User: Which surface does this antibody Fv cover on its target, a bacterial cysteine-rich CPCC domain-containing protein?

Target: MDVSFAARLYIPTICPCCGRYIFEEKGKYEICPVCGWEDDPVQRRDPDLPGGANRLSLNEARKAWGKKEAGE

Starting Fv: VH: EVQLVESGGGLVQPGGSLRLSCAASGFTFSKSFMHWVRQSPGKGLEWVARIRPGKGEKRYADSVKGRFTISADTSKNTAYLQMNSLRAEDTAIYYCSRDQDPVPRVFAYWGQGTLVTVSS VL: DIQMTQSPILLSASVGDRVTITCRASQDIREELAWYQQRTNGSPRLLIYSASSLQSGVPSRFSGSRSGTDFTLTISSLQPEDIADYYCQQYLRRQLTFGAGTKVEIK

Co-folded model of the target and the binder:
């Protein structure tokens, strides 16, 4: 997550994975064009749950995105 | 009142193509999820594809990926299913369906269905 | 993909009977389970979503419950208009899947 992440966290429709896209509505399975997160309300409420609309859990997706941003 | 009306079904030979239409009314089409679901004696109910018409975001069942294309025209409140490279196992009644608000992946409203028969 | 196994395949009961249909998910799906009714020559009709939430306009004799990966649809007092096929559907995974159905008929 980049330096502007904290400012975007109070926006309830922000992508919870990358923090770089604002969804039209929270938890309505919209697909983030930046990181590919499909905004599954079950995985949003349970960020360690894998195997929803996304194979990775939200926390796993956040970790994978962080490595990609760092060039790992 | 929510209404969904499918059309475009018919008899086609294997390898052929067919385009289904779903005319929608009574709700905000651009903000909903629209689905195609099919029903056959051999496979029962099968989800086929979904689209969010306002965004154009699409998902497909693995069994139809690469052969079927879902689309929507928000100016006409109509969803479409372009079916290419049809096979006998694609024979089914095809329903269009709209999500349950607030649960987008549940099929709250269904049309009457349109029959697609793929046969030599 | 998650398999949804329904039982029984065929259920014969009398008007007024309590009817229970079960659906087992092959993996944990949380509460992301819906039930549908389909009468002869009709389209499916949503009855229950989120395992136990009753859809608007559905009679209160219908109810749903969950125990782990086992889900039940209950009709507290079977009516003649309840003669239909019943399907469960999971919506946790990206690939949405249905059970094979349970036919309910009058003895």

Advisor: It covers the target's strand residues Tyr29, Glu30, Ile31 and Glu38, helical Val42, and loops carrying Glu24, Lys28, Asp46, Leu49 and Gly51 to Ala53. Every structure and outcome here is predicted, with no binding measurements involved. Binder residues carry a VH or VL label, and numbering runs sequentially along each chain instead of following an antibody scheme.

User: What happens with serine in place of VH Arg59?

Advisor: Predicted affinity is lower than for the starting design. The arginine in CDR-H2 lies against target Ile31 and forms a salt bridge with Glu38. Serine, short and uncharged, keeps neither contact, which probably explains the drop.

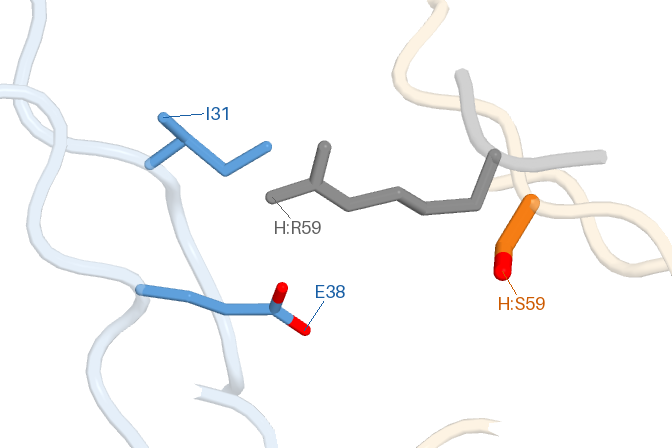
Serine (orange) in place of VH Arg59 (gray), with target Ile31 and Glu38 in blue. Here and below, any dashes link polar atoms that lie close in one sampled model; a bond that most other predictions lack is treated as absent in the text.

User: And asparagine in place of VH Asp101?

Advisor: It scores about the same, so the starting design remains the current lead. This CDR-H3 aspartate pairs with target Lys28, whereas neutral asparagine only grazes it. That particular salt bridge seems to add little.

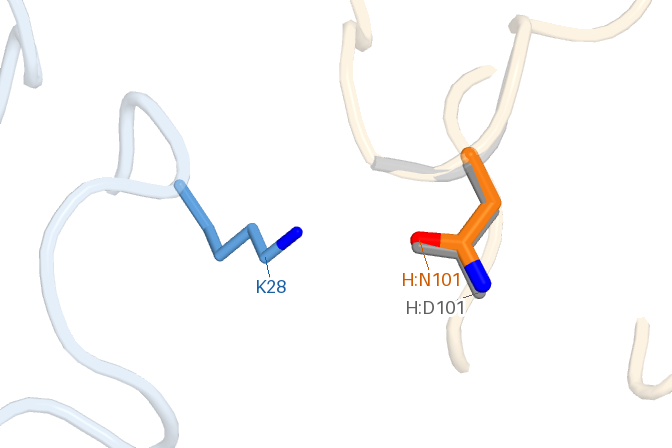
Asparagine in place of VH Asp101, beside target Lys28.

User: What about methionine in place of VH Glu57, aspartate in place of VH Pro102, tyrosine in place of VL Arg30 and glutamate in place of VL Arg94?

Advisor: This mutant scores far below the current lead, and its placement is too uncertain to read new contacts. Originally, VL Arg30 pairs with target Asp46 and VL Arg94 with Glu38, while the VH residues hydrogen-bond to Ile31 and Lys28. Removing positive charge opposite acidic residues may hurt, but no edit is isolated.

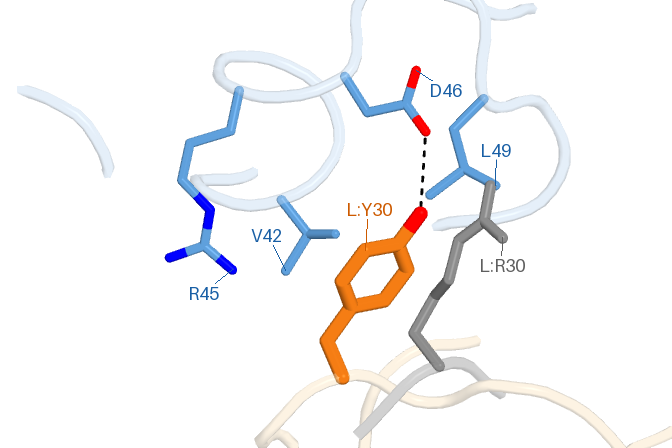
Tyrosine in place of VL Arg30, with target Val42, Arg45, Asp46 and Leu49.

User: How does tryptophan in place of VH Phe33 fare?

Advisor: Predicted affinity is higher, and this becomes the current lead. Phenylalanine in CDR-H1 rests against target Lys28 and Tyr29. Tryptophan keeps the Tyr29 contact and hydrogen-bonds to the Lys28 backbone. The likely advantage is its indole NH, a donor that phenylalanine lacks.

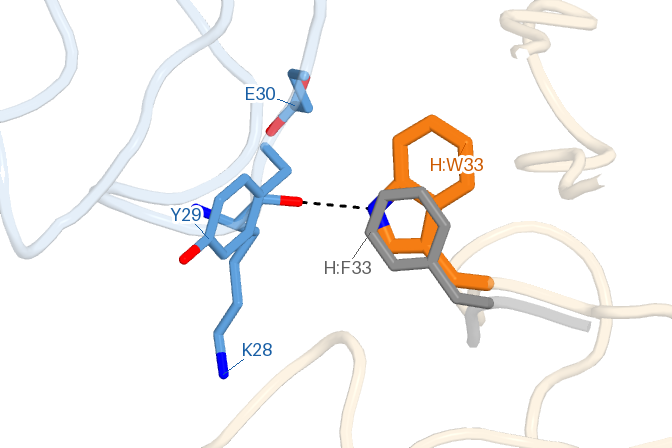
Tryptophan in place of VH Phe33, with target Lys28, Tyr29 and Glu30.

User: What follows from isoleucine in place of both VH Lys55 and VH Arg59, glutamine in place of VH Pro102 and leucine in place of VH Arg105?

Advisor: Predicted affinity is much lower. None of the new residues holds a lasting contact, so the edited positions give up salt bridges to target Glu30 and Glu38, a hydrogen bond to Tyr21 and packing against Tyr29. The Fv also shifts, and VH Glu57 loses its bond to the Ile31 backbone. Lost charge pairing plausibly contributes.

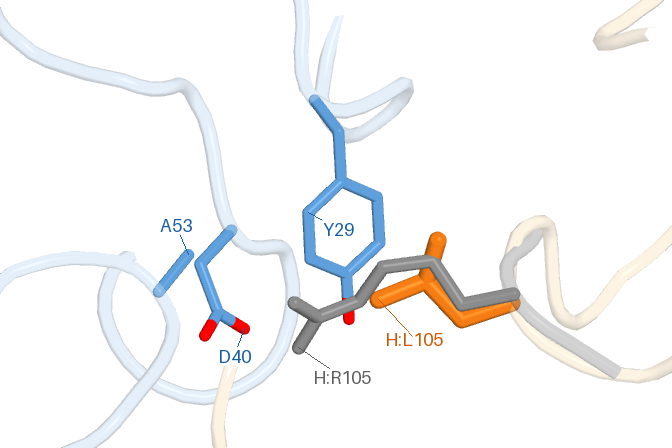
Leucine in place of VH Arg105, with target Tyr29, Asp40 and Ala53.

User: And isoleucine in place of VH Arg59, glycine in place of VH Pro102, threonine in place of VL Arg30 and aspartate in place of VL Leu92?

Advisor: The combination scores far below the current lead, with no reliable binding arrangement. It removes the arginines facing target Glu38 and Asp46, and puts a charge where leucine sits against Val42 and Gly52. Any of these could be costly.

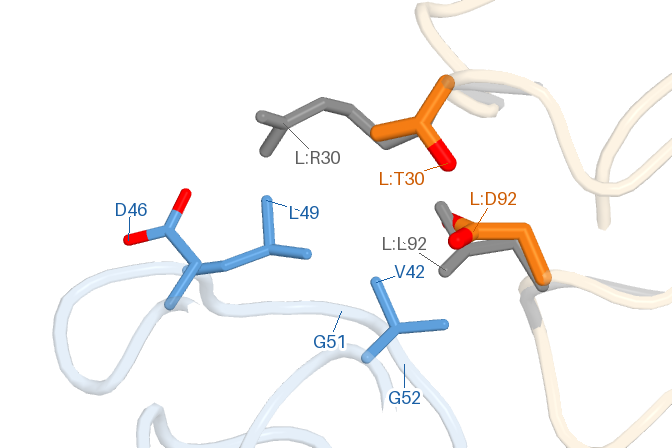
Aspartate in place of VL Leu92 and threonine in place of VL Arg30, overlaid on the current lead's pose, with target Val42, Asp46, Leu49 and Gly52.

User: What about glycine in place of both VH Lys31 and VH Arg59, lysine in place of VH Pro102 and serine in place of VH Arg105?

Advisor: Predicted affinity is far lower, and the Fv cannot be placed with confidence. The original lysine and proline only skim the target, whereas the arginines engage Ile31, Glu38 and Tyr29, making their loss the likelier cause.

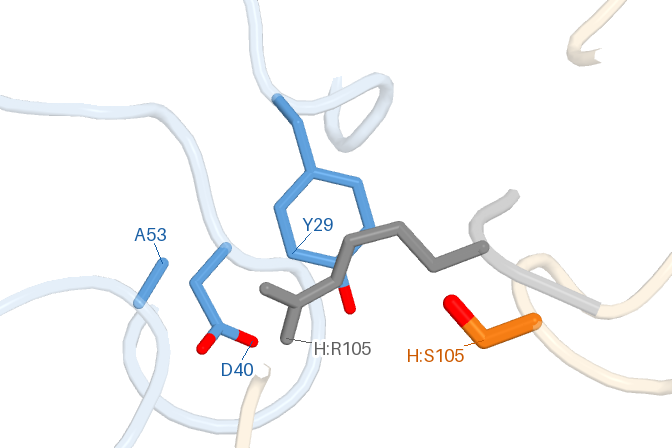
Serine in place of VH Arg105, with target Tyr29, Asp40 and Ala53.

User: How about serine in place of VH Arg52, glutamate in place of VH Arg59, valine in place of VL Arg30 and glutamine in place of VL Arg93?

Advisor: It scores far below the current lead. The replaced arginines supply salt bridges to target Glu24, Glu30, Glu38 and Asp46, plus a hydrogen bond to the Gly51 backbone. The new contacts are uncertain, but a glutamate near Glu38 could turn attraction into repulsion.

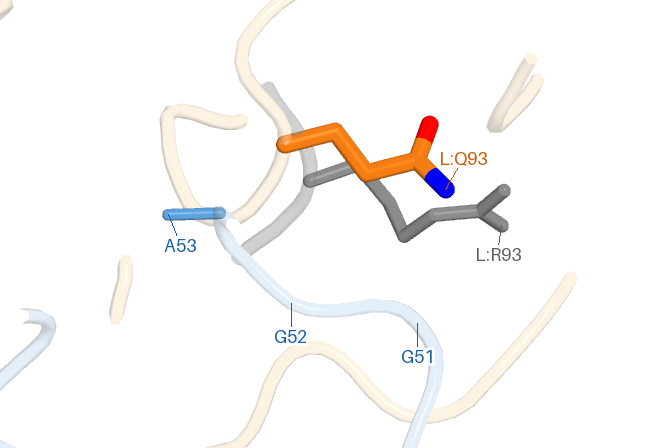
Glutamine in place of VL Arg93, with target Gly51, Gly52 and Ala53.

User: What does glutamine in place of VH Glu57 do?

Advisor: Predicted affinity is essentially unchanged, and the edit is not kept. Glutamine removes a negative charge close to target Glu30 while preserving the packing and backbone hydrogen bond at Ile31. The apparent repulsion seems to cost little.

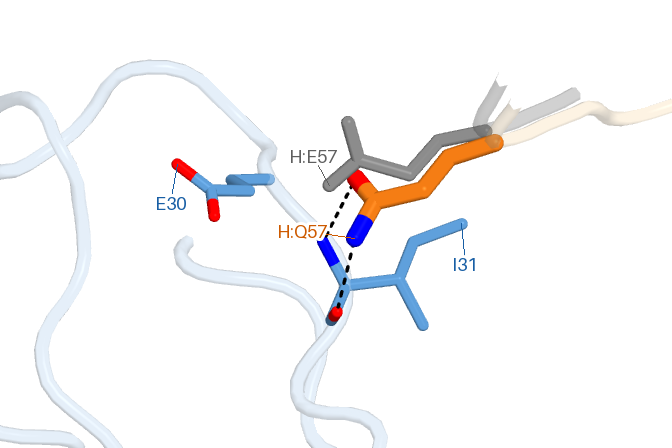
Glutamine in place of VH Glu57, with target Glu30 and Ile31.

User: And aspartate in place of VH Lys31, proline in place of VH Glu57, histidine in place of VH Arg105 and threonine in place of VL Leu92?

Advisor: This scores far below the current lead and yields no dependable pose. Contacts with target Ile31, Tyr29 and Val42 are all at stake. Proline might distort CDR-H2, and aspartate might repel Glu24, but the effects cannot be separated.

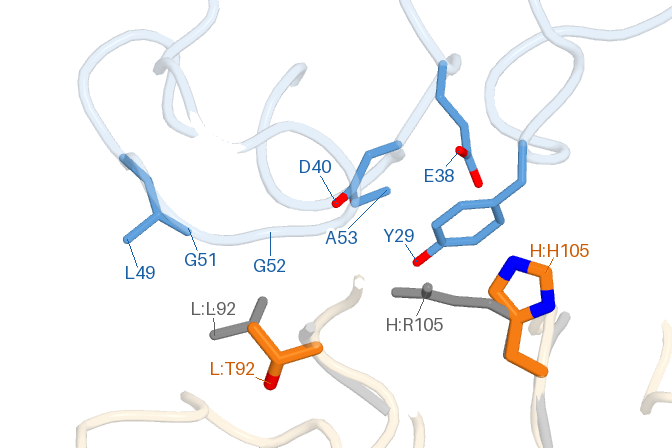
Threonine in place of VL Leu92 and histidine in place of VH Arg105, overlaid on the current lead's pose, with target residues including Tyr29, Glu38, Gly52 and Ala53.

User: What about aspartate in place of VH Lys31, glycine in place of VH Arg50, methionine in place of VH Arg59 and lysine in place of VL Tyr91?

Advisor: The result is a much lower predicted affinity, with the binding geometry unresolved. Both arginines pair with target Glu38 in the current lead, while the other positions just brush Glu24 and Tyr29. Depriving Glu38 of those partners is a plausible cause.

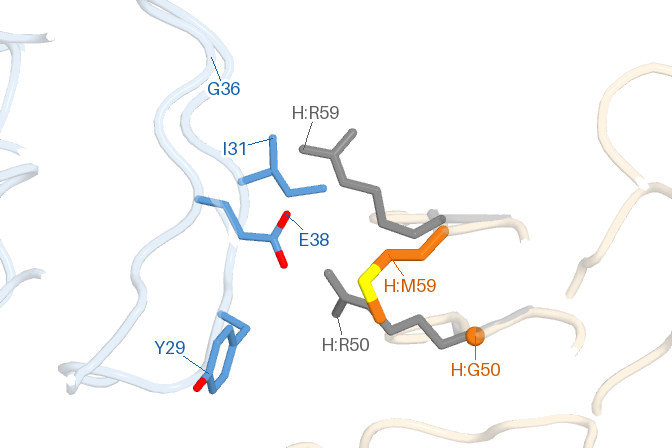
Methionine in place of VH Arg59 and glycine in place of VH Arg50, overlaid on the current lead's pose, with target Tyr29, Ile31, Gly36 and Glu38.

User: How about lysine in place of VH Arg52, glutamine in place of VH Glu57, glycine in place of VL Tyr91 and asparagine in place of VL Arg93?

Advisor: This mutant scores above the current lead and replaces it. VH Lys52 keeps the salt bridge to target Glu24 but not Glu30, and VH Gln57 holds Ile31 without the like charge. VL Gly91 grazes Tyr29 as the tyrosine does, and VL Asn93 gives up the hydrogen bond to Gly51. Elsewhere, VH Lys31 settles against Glu24 and VH Lys55 against Glu30, while VL Leu92 leaves Val42. These mixed changes do not clearly explain the gain, and the glutamine alone is neutral.

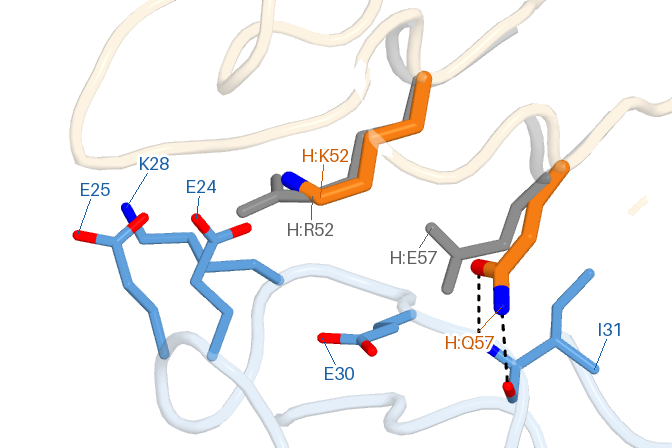
Lysine in place of VH Arg52 and glutamine in place of VH Glu57, with target Glu24, Glu25, Lys28, Glu30 and Ile31.

User: And valine in place of VL Ile29?

Advisor: It scores level with the current lead, which stays. Neither side chain at this CDR-L1 position steadily touches the target. VH Lys55 loses its packing against target Glu30, at no evident cost.

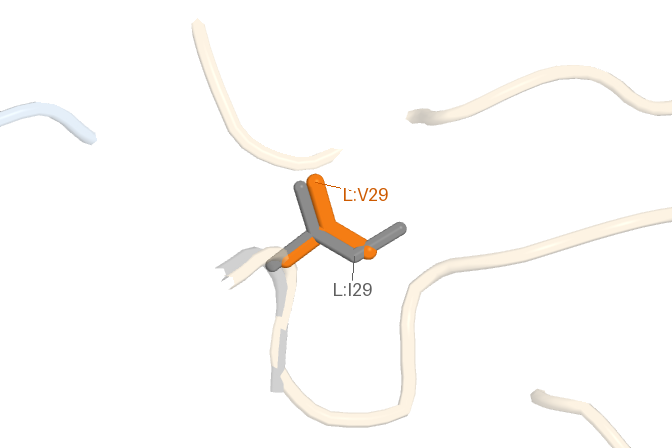
Valine in place of VL Ile29, with no target residue near enough to draw.

User: What happens with leucine in place of VL Arg30?

Advisor: Predicted affinity is lower. Arginine forms a salt bridge with target Asp46 and lies along Leu49, whereas leucine makes only glancing contact with Val42 and Leu49. Despite those hydrophobic neighbours, the site appears to favor a long side chain with a charged tip.

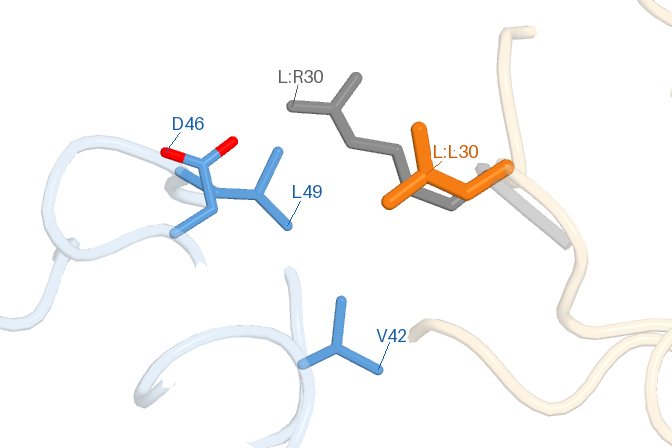
Leucine in place of VL Arg30, with target Val42, Asp46 and Leu49.

User: What about asparagine in place of VH Gly56, glycine in place of VH Gln100, aspartate in place of VH Pro104 and valine in place of VL Ile29?

Advisor: Predicted affinity is higher, so all four edits enter the current lead. VH Asp104 retains proline's packing against target Lys28 and Tyr29 and adds a salt bridge to Lys28. VH Gly100 now brushes Lys28, while the other two positions still lack stable contacts. VL Leu92 regains Val42, but salt bridges from VH Lys52 to Glu24 and VL Arg94 to Glu38 disappear. The new charge pair may drive the gain, though no mutant isolates it.

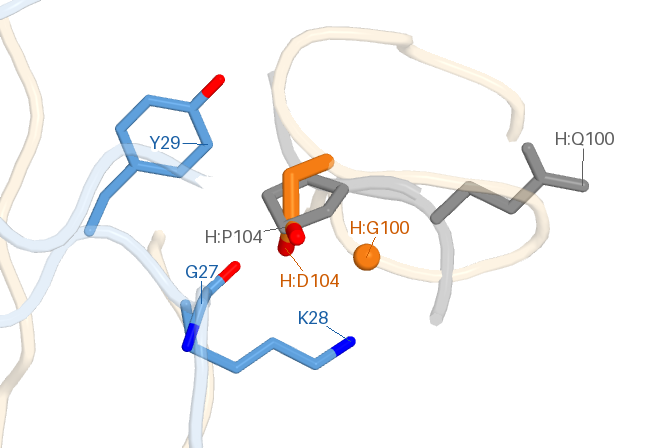
Aspartate in place of VH Pro104 and glycine in place of VH Gln100, with target Gly27, Lys28 and Tyr29.

User: How does phenylalanine in place of VH Arg59 fare?

Advisor: It scores far below the current lead. The ring rests against target Ile31 and Glu38 but cannot reproduce arginine's salt bridge. VL Arg94 pairs with Glu38 again without rescuing the mutant. As with serine, the result suggests that this position needs its charge.

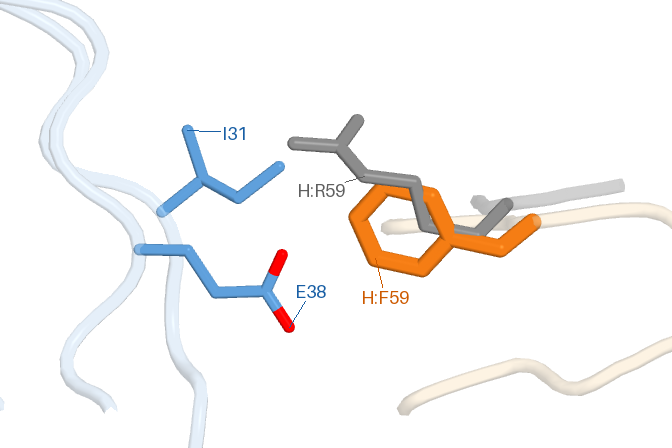
Phenylalanine in place of VH Arg59, with target Ile31 and Glu38.

User: And glycine in place of VH Arg59, isoleucine in place of VH Gly100, serine in place of VL Gly91 and lysine in place of VL Arg94?

Advisor: This scores below the current lead. VH Gly59 loses target Ile31 and Glu38, and a salt bridge that VH Arg105 makes to Glu38 in the current lead also goes. The isoleucine and serine lose faint contacts with Lys28 and Tyr29. VL Lys94 gains a backbone hydrogen bond with Gly52 and packing against Ala53, apparently too little to compensate.

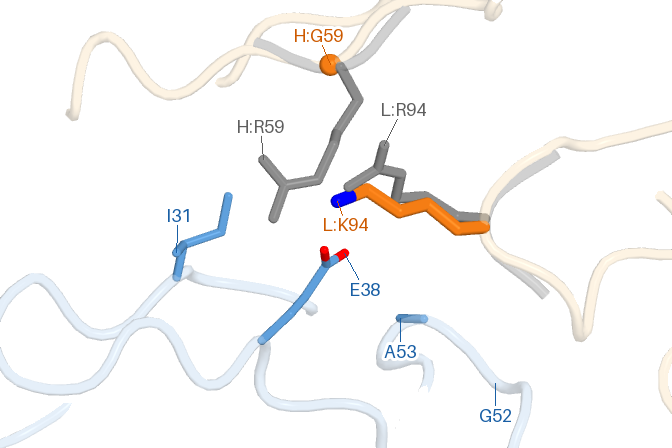
Lysine in place of VL Arg94 and glycine in place of VH Arg59, with target Ile31, Glu38, Gly52 and Ala53.

User: What about leucine in place of VH Trp33, lysine in place of VL Arg30, asparagine in place of VL Gly91 and isoleucine in place of VL Arg94?

Advisor: Predicted affinity is far lower. VH Leu33 still meets target Tyr29 but loses the Lys28 backbone bond, and VL Lys30 keeps Leu49 without pairing with Asp46. VL Asn91 loses a faint Tyr29 contact, while VL Ile94 gains a hold on Gly52 and Ala53. Among other shifts, VH Lys55 loses Tyr21 and VH Arg59 loses Ile31. The missing polar contacts may outweigh the gains, though no single edit can be blamed.

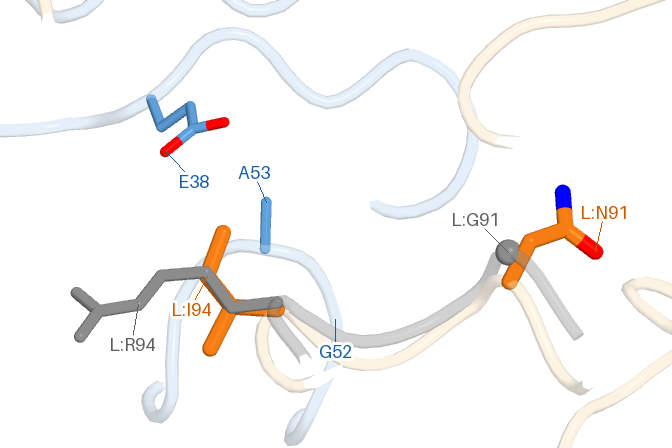
Isoleucine in place of VL Arg94 and asparagine in place of VL Gly91, with target Glu38, Gly52 and Ala53.

User: Which design is best overall?

Advisor: It is the current lead: VH: EVQLVESGGGLVQPGGSLRLSCAASGFTFSKSWMHWVRQSPGKGLEWVARIKPGKNQKRYADSVKGRFTISADTSKNTAYLQMNSLRAEDTAIYYCSRDGDPVDRVFAYWGQGTLVTVSS VL: DIQMTQSPILLSASVGDRVTITCRASQDVREELAWYQQRTNGSPRLLIYSASSLQSGVPSRFSGSRSGTDFTLTISSLQPEDIADYYCQQGLNRQLTFGAGTKVEIK

It scores far above the start, with a confidently predicted interface. Its edits leave Trp33, Lys52, Asn56, Gln57, Gly100 and Asp104 in VH, and Val29, Gly91 and Asn93 in VL.

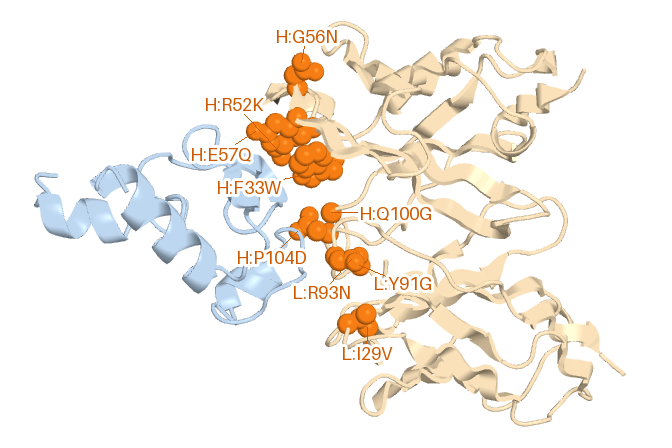
The whole complex, with the target pale blue, the binder pale orange and side chains that differ from the start as orange spheres.

User: What does this target want from a binder?

Advisor: The predictions favor positive side chains that reach its acidic residues while lying against nearby hydrophobic ones. Single edits support VH Arg59 at target Glu38 and Ile31, and VL Arg30 at Asp46 and Leu49. They also favor VH Trp33, an aromatic that meets Tyr29 and donates a hydrogen bond to the Lys28 backbone.

With less direct support, they favor VH Arg50 and VH Arg105 around Glu38, VH Lys55 at Glu30, acidic VH Asp104 beside Lys28, and hydrophobic VL Leu92 against Val42.

They disfavor small or purely hydrophobic replacements for VH Arg59, leucine in place of VL Arg30, and stripping several positive charges from the interface together. Not every salt bridge appears essential, since those from VH Asp101 and VL Arg94 can go without a net predicted penalty.